Target: DUF6950 domain-containing protein, from Sphingomonadaceae: MTDLVDLTLRDWRSHPFVYGESDCMLSMGKYVAAAGGKDITGDFLGRYSTQAEALAIMEEHGGAGALFAAMGLERVEGQPQRGDALELVHSEIDTIGALCTGEGVAVRLERGVTEVDLRFVKWRGAWRVVR
Starting binder, a 79-residue minibinder: DDEDVIDELQEIVFDLAIAFAESGDDDEEEVRELIQKAAEALDAFEDNGDYEELREIIEELKDFFDEVFAREKEEEEDQ

Computed backbone of the complex, before any changes:
Amino acid sequence: MTDLVDLTLRDWRSHPFVYGESDCMLSMGKYVAAAGGKDITGDFLGRYSTQAEALAIMEEHGGAGALFAAMGLERVEGQPQRGDALELVHSEIDTIGALCTGEGVAVRLERGVTEVDLRFVKWRGAWRVVR
Amino acid sequence: DDEDVIDELQEIVFDLAIAFAESGDDDEEEVRELIQKAAEALDAFEDNGDYEELREIIEELKDFFDEVFAREKEEEEDQ
């Protein structure tokens, strides 16, 4: 049975990464909107074209977690579940939105989509997307 | 410090996963094996508090990461 998470990952892998059109932030926004959340991507689409600009916009809005909250998602505690939106913590990338696949997280990066086991990931928070 | 060792492992594995997403299929089996060793070292630490395997796998991961970057640099200079 194909679920929204599977469809989302297929979509990420089928389309080029382009800042301001189809990138980490906009891809998570598209996923949340497809699940019935508030679509906030219209305020950002076409407004930037570089990594530096994307990071500055994320910082201005308080990071990936603040954007998930702005989409109307409720933060959850404990073990993330398949479909949750995560704000990851990494020393060189201060805030990354990621999609929990169950036992791992999928991250949409400039050169591809990678999935990492949750045991090797630090996250600041998780937001419930799929009910 | 136990938290520092685990934080270092998490950072290196995540860095490797990002770098590997850009490198290609030739390294996939080796990366998978290193990550499995990291999982086994973490299990041993949780079972008996021995973090020497964690430190060893951290060093192996660092060595592998440096080797991949050195190979990529040589390929760029040859073009």
Everything below, structures and effects alike, is inferred from a structure prediction model's view of the interface; nothing has been measured.

The first mutant is F14L/E22D. Both positions are on the binder's first helix. In the parent, F14 packs against the target's L88, H90, I96, V107 and V116, while E22 lies against the target's R111. The predicted consequence for complex formation is no real difference, so the parent stays. L14 keeps only the contact with H90. D22 forms a salt bridge with the target's R13, packs on G112 and hydrogen-bonds to the backbone of V113. My guess is that L14 is still greasy enough for this patch and the new D22 contacts offset some of the loss, but the pair can't be separated.

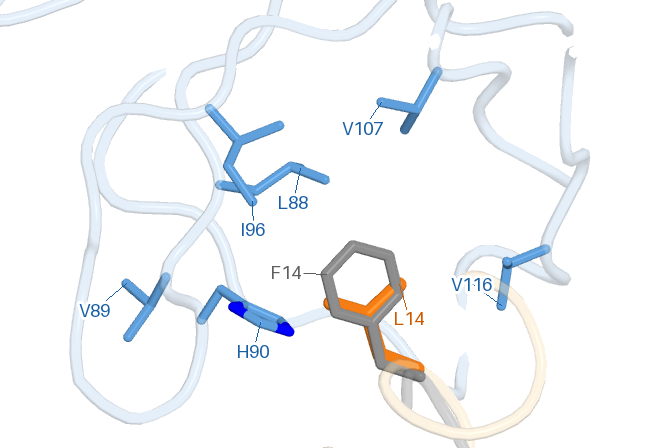
Close-up of F14L, with the old side chain gray, the new one orange and the target's residues, including L88, H90, I96, V107 and V116, in blue. Each close-up shows one of several predicted models, with close polar atoms joined by dashes; the description keeps to bonds found in a majority of the models.

Next is F14Y/A38V. F14 is the same aromatic residue facing that mostly greasy patch, and A38, on the binder's second helix, packs on the target's F120. Against the target, this mutant is likely much worse than the parent, which is kept. Neither new side chain settles into a position the model trusts, so there are no new contacts to read. Y is F plus a polar hydroxyl, which probably suits a patch lined by L88, I96, V107 and V116 poorly. A38V may contribute too.

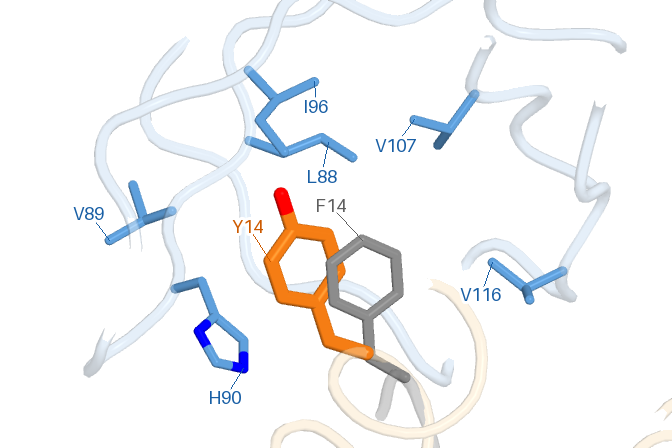
Close-up of F14Y beside the target's L88, H90, I96, V107 and V116.

V13S/A38L changes two residues that touch the same target side chain: V13 on the first helix and A38 on the second both pack on F120. The short version: likely much worse binding, and the parent stands. The model can't place S13 or L38 reliably. S is smaller and more polar than V, so it plausibly offers F120 less greasy surface, while L38 is bulkier than the A it replaces. Which mutation does more harm is open.

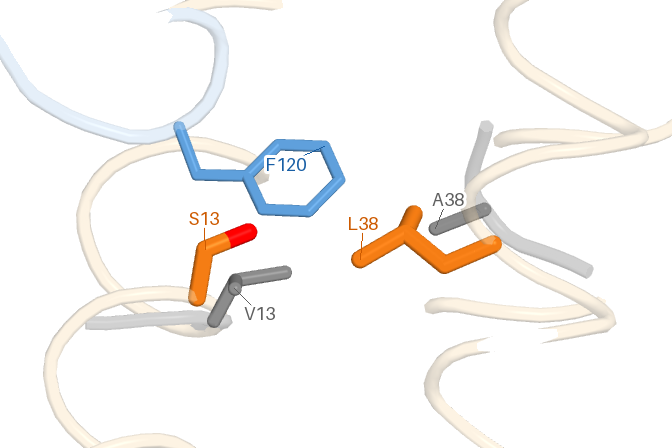
Close-up of V13S and A38L around the target's F120.

Now E11F/A17L, both on the first helix. E11 hydrogen-bonds to the target's S91, and A17 makes only light contact with T114 and V116. I'd class this one as affinity-reducing, by prediction, and plainly so; the parent is unchanged. F11 loses the hydrogen bond and merely grazes H90. L17, on the other hand, packs properly on T114 and V116, and the binder's E46 gains a salt bridge with R119. The likely cost is at position 11, since F has no polar group in its side chain to replace the bond to S91, though the two mutations were made together.

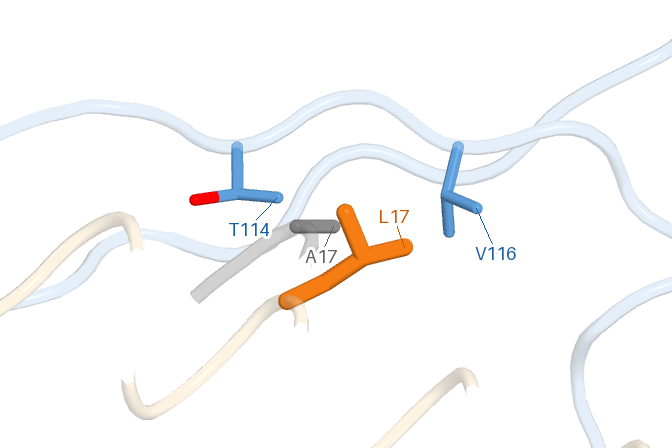
Close-up of A17L against the target's T114 and V116.

F14Y/A39F brings back Y at position 14, this time with a different partner. F14 covers the L88, H90, I96, V107 and V116 patch, and A39 is a small second-helix residue packing on the target's F120. The model output is strongly impaired binding to the target, so the parent holds. Again, neither replacement gets a trustworthy placement. F39 is aromatic like its neighbour F120, but it is also far larger than A, and room may be the problem. The hydroxyl on Y14 is an equally reasonable suspect.

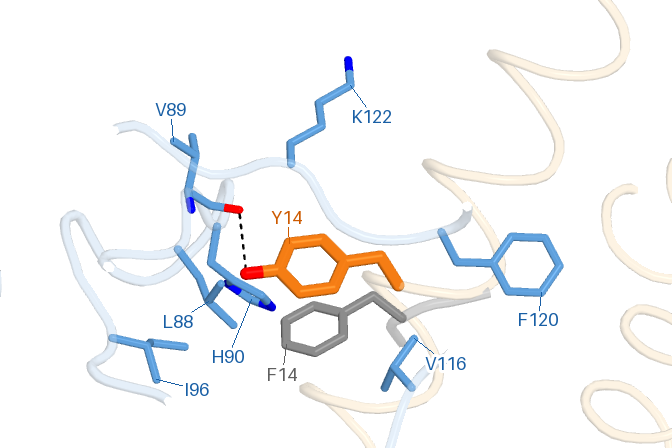
Close-up of F14Y with the target's L88, H90, I96, V116 and F120.

Q10R/A39P comes next. Q10, on the first helix, packs on the target's F120 and its side chain hydrogen-bonds to the backbone of R119. A39 packs on F120 from the second helix. For complex formation, the predicted consequence is a loss, and the parent remains. Oddly, the listed contacts all survive: R10 keeps both of Q10's interactions, P39 still packs on F120, and E46 even gains a salt bridge with R119. So the contacts don't explain the result. P is a poor fit inside a helix in general, which makes A39P a fair suspect, but that is only an inference.

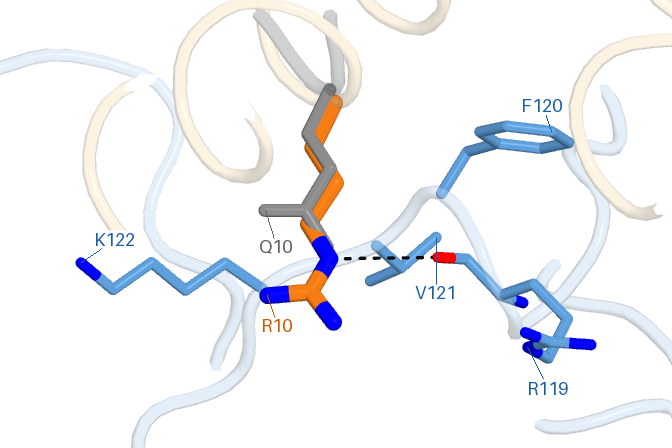
Close-up of Q10R near the target's R119, F120, V121 and K122.

L9N/F14V trims two greasy residues on the first helix. L9 packs on the target's F120, and F14 fills the L88, H90, I96, V107 and V116 patch. Set against the parent, this mutant is likely much worse, and it isn't carried forward. The model gives no dependable position for N9 or V14. V is still greasy but clearly smaller than F, and N is polar where L was not, so both changes probably cost hydrophobic contact. How they share the damage isn't shown.

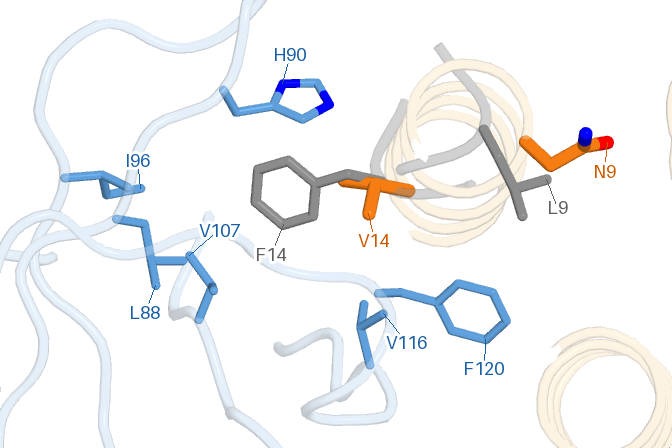
Close-up of F14V and L9N with the target's L88, H90, I96, V107, V116 and F120.

E11R/F14A combines a charge reversal with a deep trim. E11 is the residue hydrogen-bonded to the target's S91, and F14 is the large aromatic on the greasy patch. In short, likely much worse binding; the parent stays put. Neither R11 nor A14 is placed with any confidence. A has very little side chain to cover what F covers, which is probably a serious loss by itself. The switch from negative to positive at position 11 may add to it.

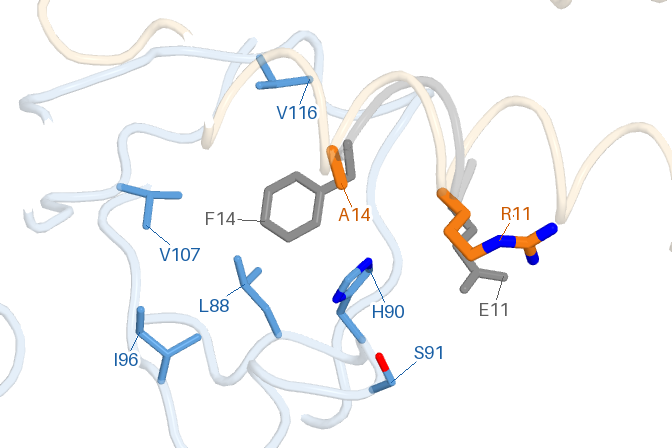
Close-up of F14A and E11R beside the target's L88, H90, S91, I96, V107 and V116.

A17G/A21Y works further along the first helix. Both alanines have only slight contact with the target: A17 with T114 and V116, A21 with R111 and T114. The predicted classification is affinity-reducing, a plain drop, and the parent is retained. G17 and Y21 both lack a reliable placement. G removes the little side chain A17 had, while Y adds a large one at position 21. Either too little or too much bulk could be to blame, and this mutant can't say which.

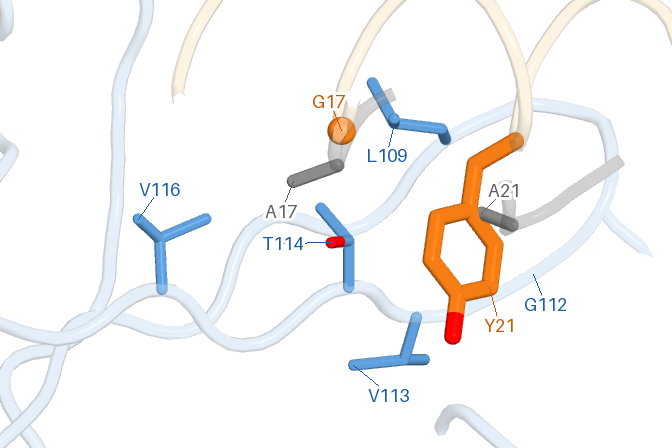
Close-up of A21Y and A17G near the target's L109, G112, V113, T114 and V116.

L9Y/F14Y puts tyrosine at two greasy first-helix positions. L9 packs on the target's F120, and F14 on L88, H90, I96, V107 and V116. The model's output is badly impaired binding, so the parent carries on. No credible contacts come back for either Y. This is Y14 with a third partner and the same large predicted loss, which makes the added polarity at 14 a more convincing explanation, though none of the three tests it alone.

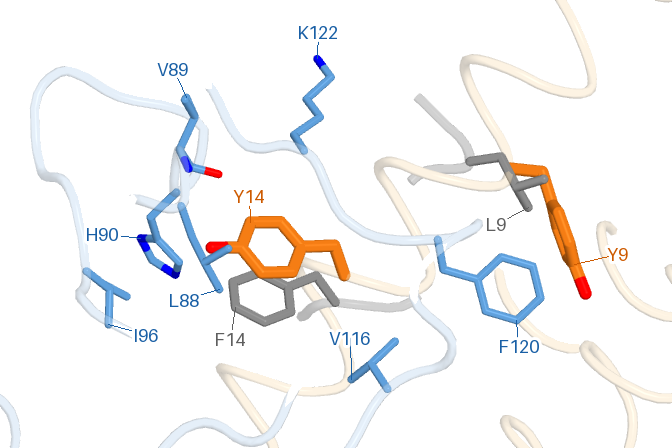
Close-up of F14Y and L9Y with the target's L88, H90, I96, V116 and F120.

L9Q/E11R leaves F14 alone. L9 supplies greasy contact to the target's F120, and E11 the hydrogen bond to S91. The predicted consequence for complex formation is a large loss, and the parent is still the one to build on. The model is unsure where Q9 and R11 go. Q is polar, so it likely makes a poorer partner for F120 than L does, and R11 again carries the opposite charge to E. Both old contacts are in doubt at once.

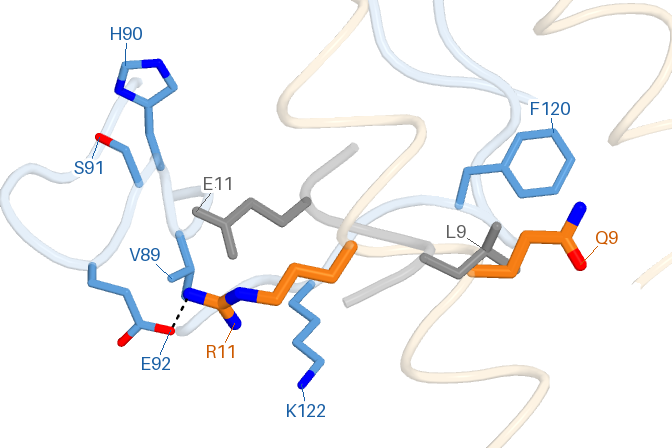
Close-up of E11R and L9Q near the target's H90, S91, F120 and K122.

D7L/F14S pairs the start of the first helix with its main aromatic. D7 forms a salt bridge with the target's K122, and F14 packs on the L88, H90, I96, V107 and V116 patch. This mutant is likely far worse than the parent, which is kept. Neither L7 nor S14 has a pose worth interpreting. L can't pair with a lysine's charge, and S is both small and polar where the patch seems to want greasy bulk, so each mutation has a plausible cost.

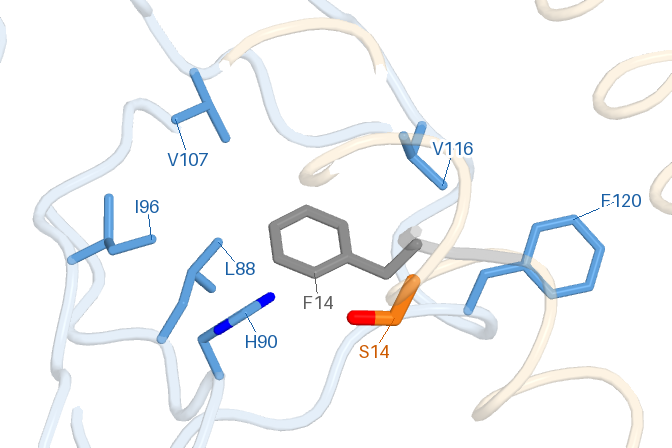
Close-up of F14S with the target's L88, H90, I96, V107, V116 and F120.

D7E/V13F looks gentler on paper. D7 is the salt-bridge partner of the target's K122, and E keeps its negative charge. V13 packs on the target's F120, and F is a larger greasy residue. The short version is likely much worse binding, with no change of parent. Both new side chains are left without a firm position. Since E preserves the charge, the extra size of F13 is perhaps the likelier problem, but the longer side chain at 7 isn't cleared.

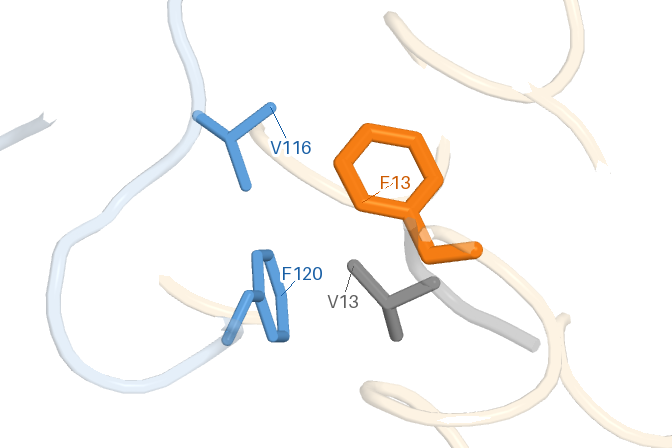
Close-up of V13F beside the target's V116 and F120.

A17H/A21V returns to the two lightly touching alanines, with A17 near the target's T114 and V116 and A21 near R111 and T114. The predicted classification is affinity-enhancing, by a large margin, and this mutant becomes the new parent. H17 packs on T114 and V116, and V21 packs on L109, G112 and T114. Elsewhere, the binder's E22 packs on E110 and hydrogen-bonds to its backbone, and E46 gains a salt bridge with R119. The likely reason is that moderate side chains fill space the alanines left thinly covered. The two mutations share the credit.

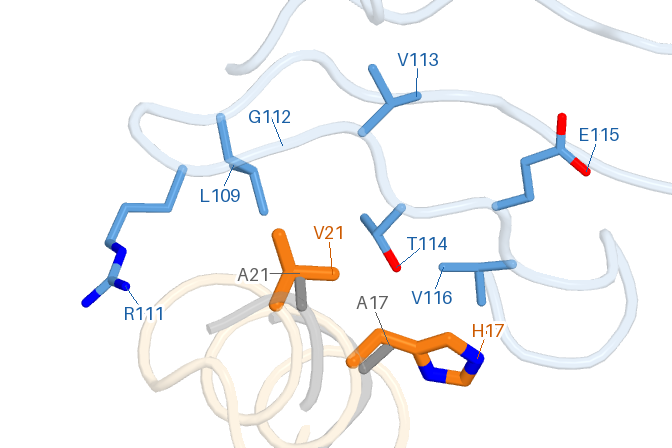
Close-up of A21V and A17H with the target's L109, G112, T114 and V116.

I12L/D15E is built on that new parent. I12, on the first helix, has no steady contact with the target, and D15 hydrogen-bonds to the target's H90. The model output is improved binding, a plain gain, so this one takes over as the parent. The contacts don't say why: L12 still touches nothing steadily, E15 loses the bond to H90, L9 no longer packs firmly on F120, and E22 lets go of E110's side of the interface in part, losing its packing there. I'd leave the cause open.

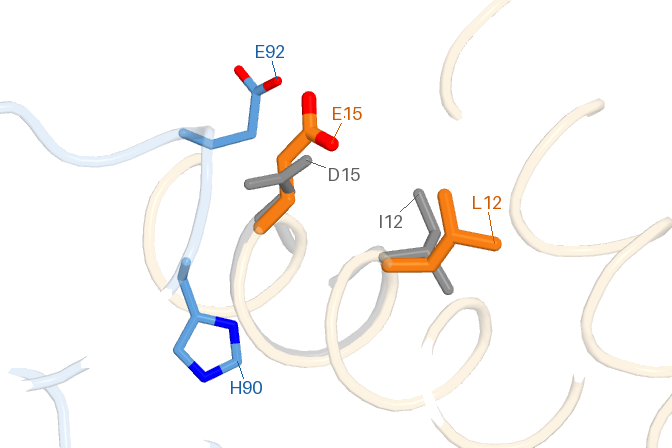
Close-up of D15E and I12L near the target's H90 and E92.

L9M/E46M starts from the updated parent, where L9 only grazes the target's F120 and E46, on the second helix, holds a salt bridge with R119. For complex formation, the predicted consequence is a loss, and the parent is not replaced. M9 does pack on F120, but M46 has no steady contact with the target, and the binder's L42 loses its packing on F120. M carries no charge, so the missing salt bridge is a likely cause, though L9M is not ruled out.

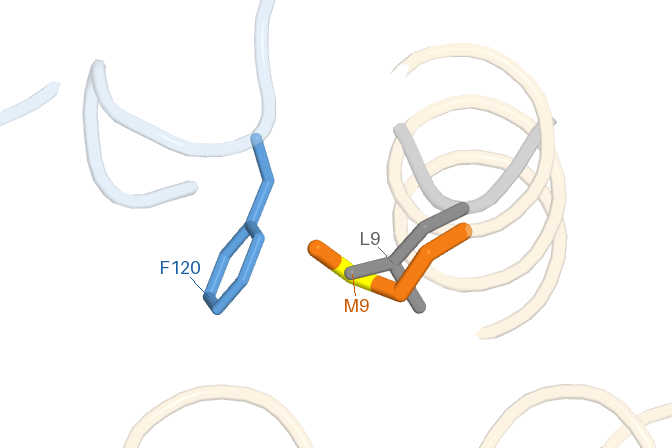
Close-up of L9M against the target's F120.

That leaves the parent with I12L, D15E, A17H and A21V as the best design overall, predicted to be far better than the start: DDEDVIDELQELVFELHIAFVESGDDDEEEVRELIQKAAEALDAFEDNGDYEELREIIEELKDFFDEVFAREKEEEEDQ

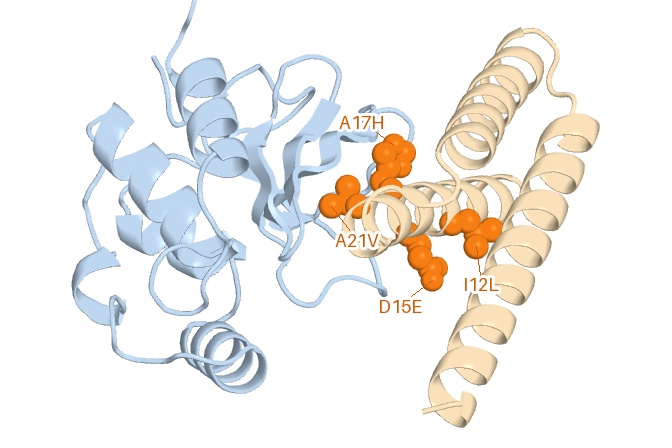
The whole final complex, with the target in pale blue, the binder in pale orange and the side chains that differ from the start as orange spheres.

So what does this target want? The predictions favor a first helix that does most of the work. Position 14 needs a large, purely greasy side chain for L88, H90, V107 and V116: F is the safe choice, L looks tolerable, and every mutant with Y, V, A or S there fares much worse, always alongside a second mutation. Positions 17 and 21 favor moderate bulk, H and V as a pair, over T114, V116, L109 and G112. L17 makes good contacts but comes with a loss, while G17 and Y21 fail together.

Around F120, keep V13 and A38, since the replacements tried sit in much worse mutants. Keep L9 too, even though its contact is light by the end; polar swaps look especially risky. Avoid F or P at 39. At 11, E suits S91, while F and R both accompany losses. Opposite charges help at the edges: D43 and E46 with R119, and D7 with K122 in the starting design. E46's salt bridge also appears in weaker mutants, so it can't carry a design alone. Position 15 accepts E despite the lost bond to H90. Nearly all of this comes from paired mutations, so single mutants would be the natural way to test it.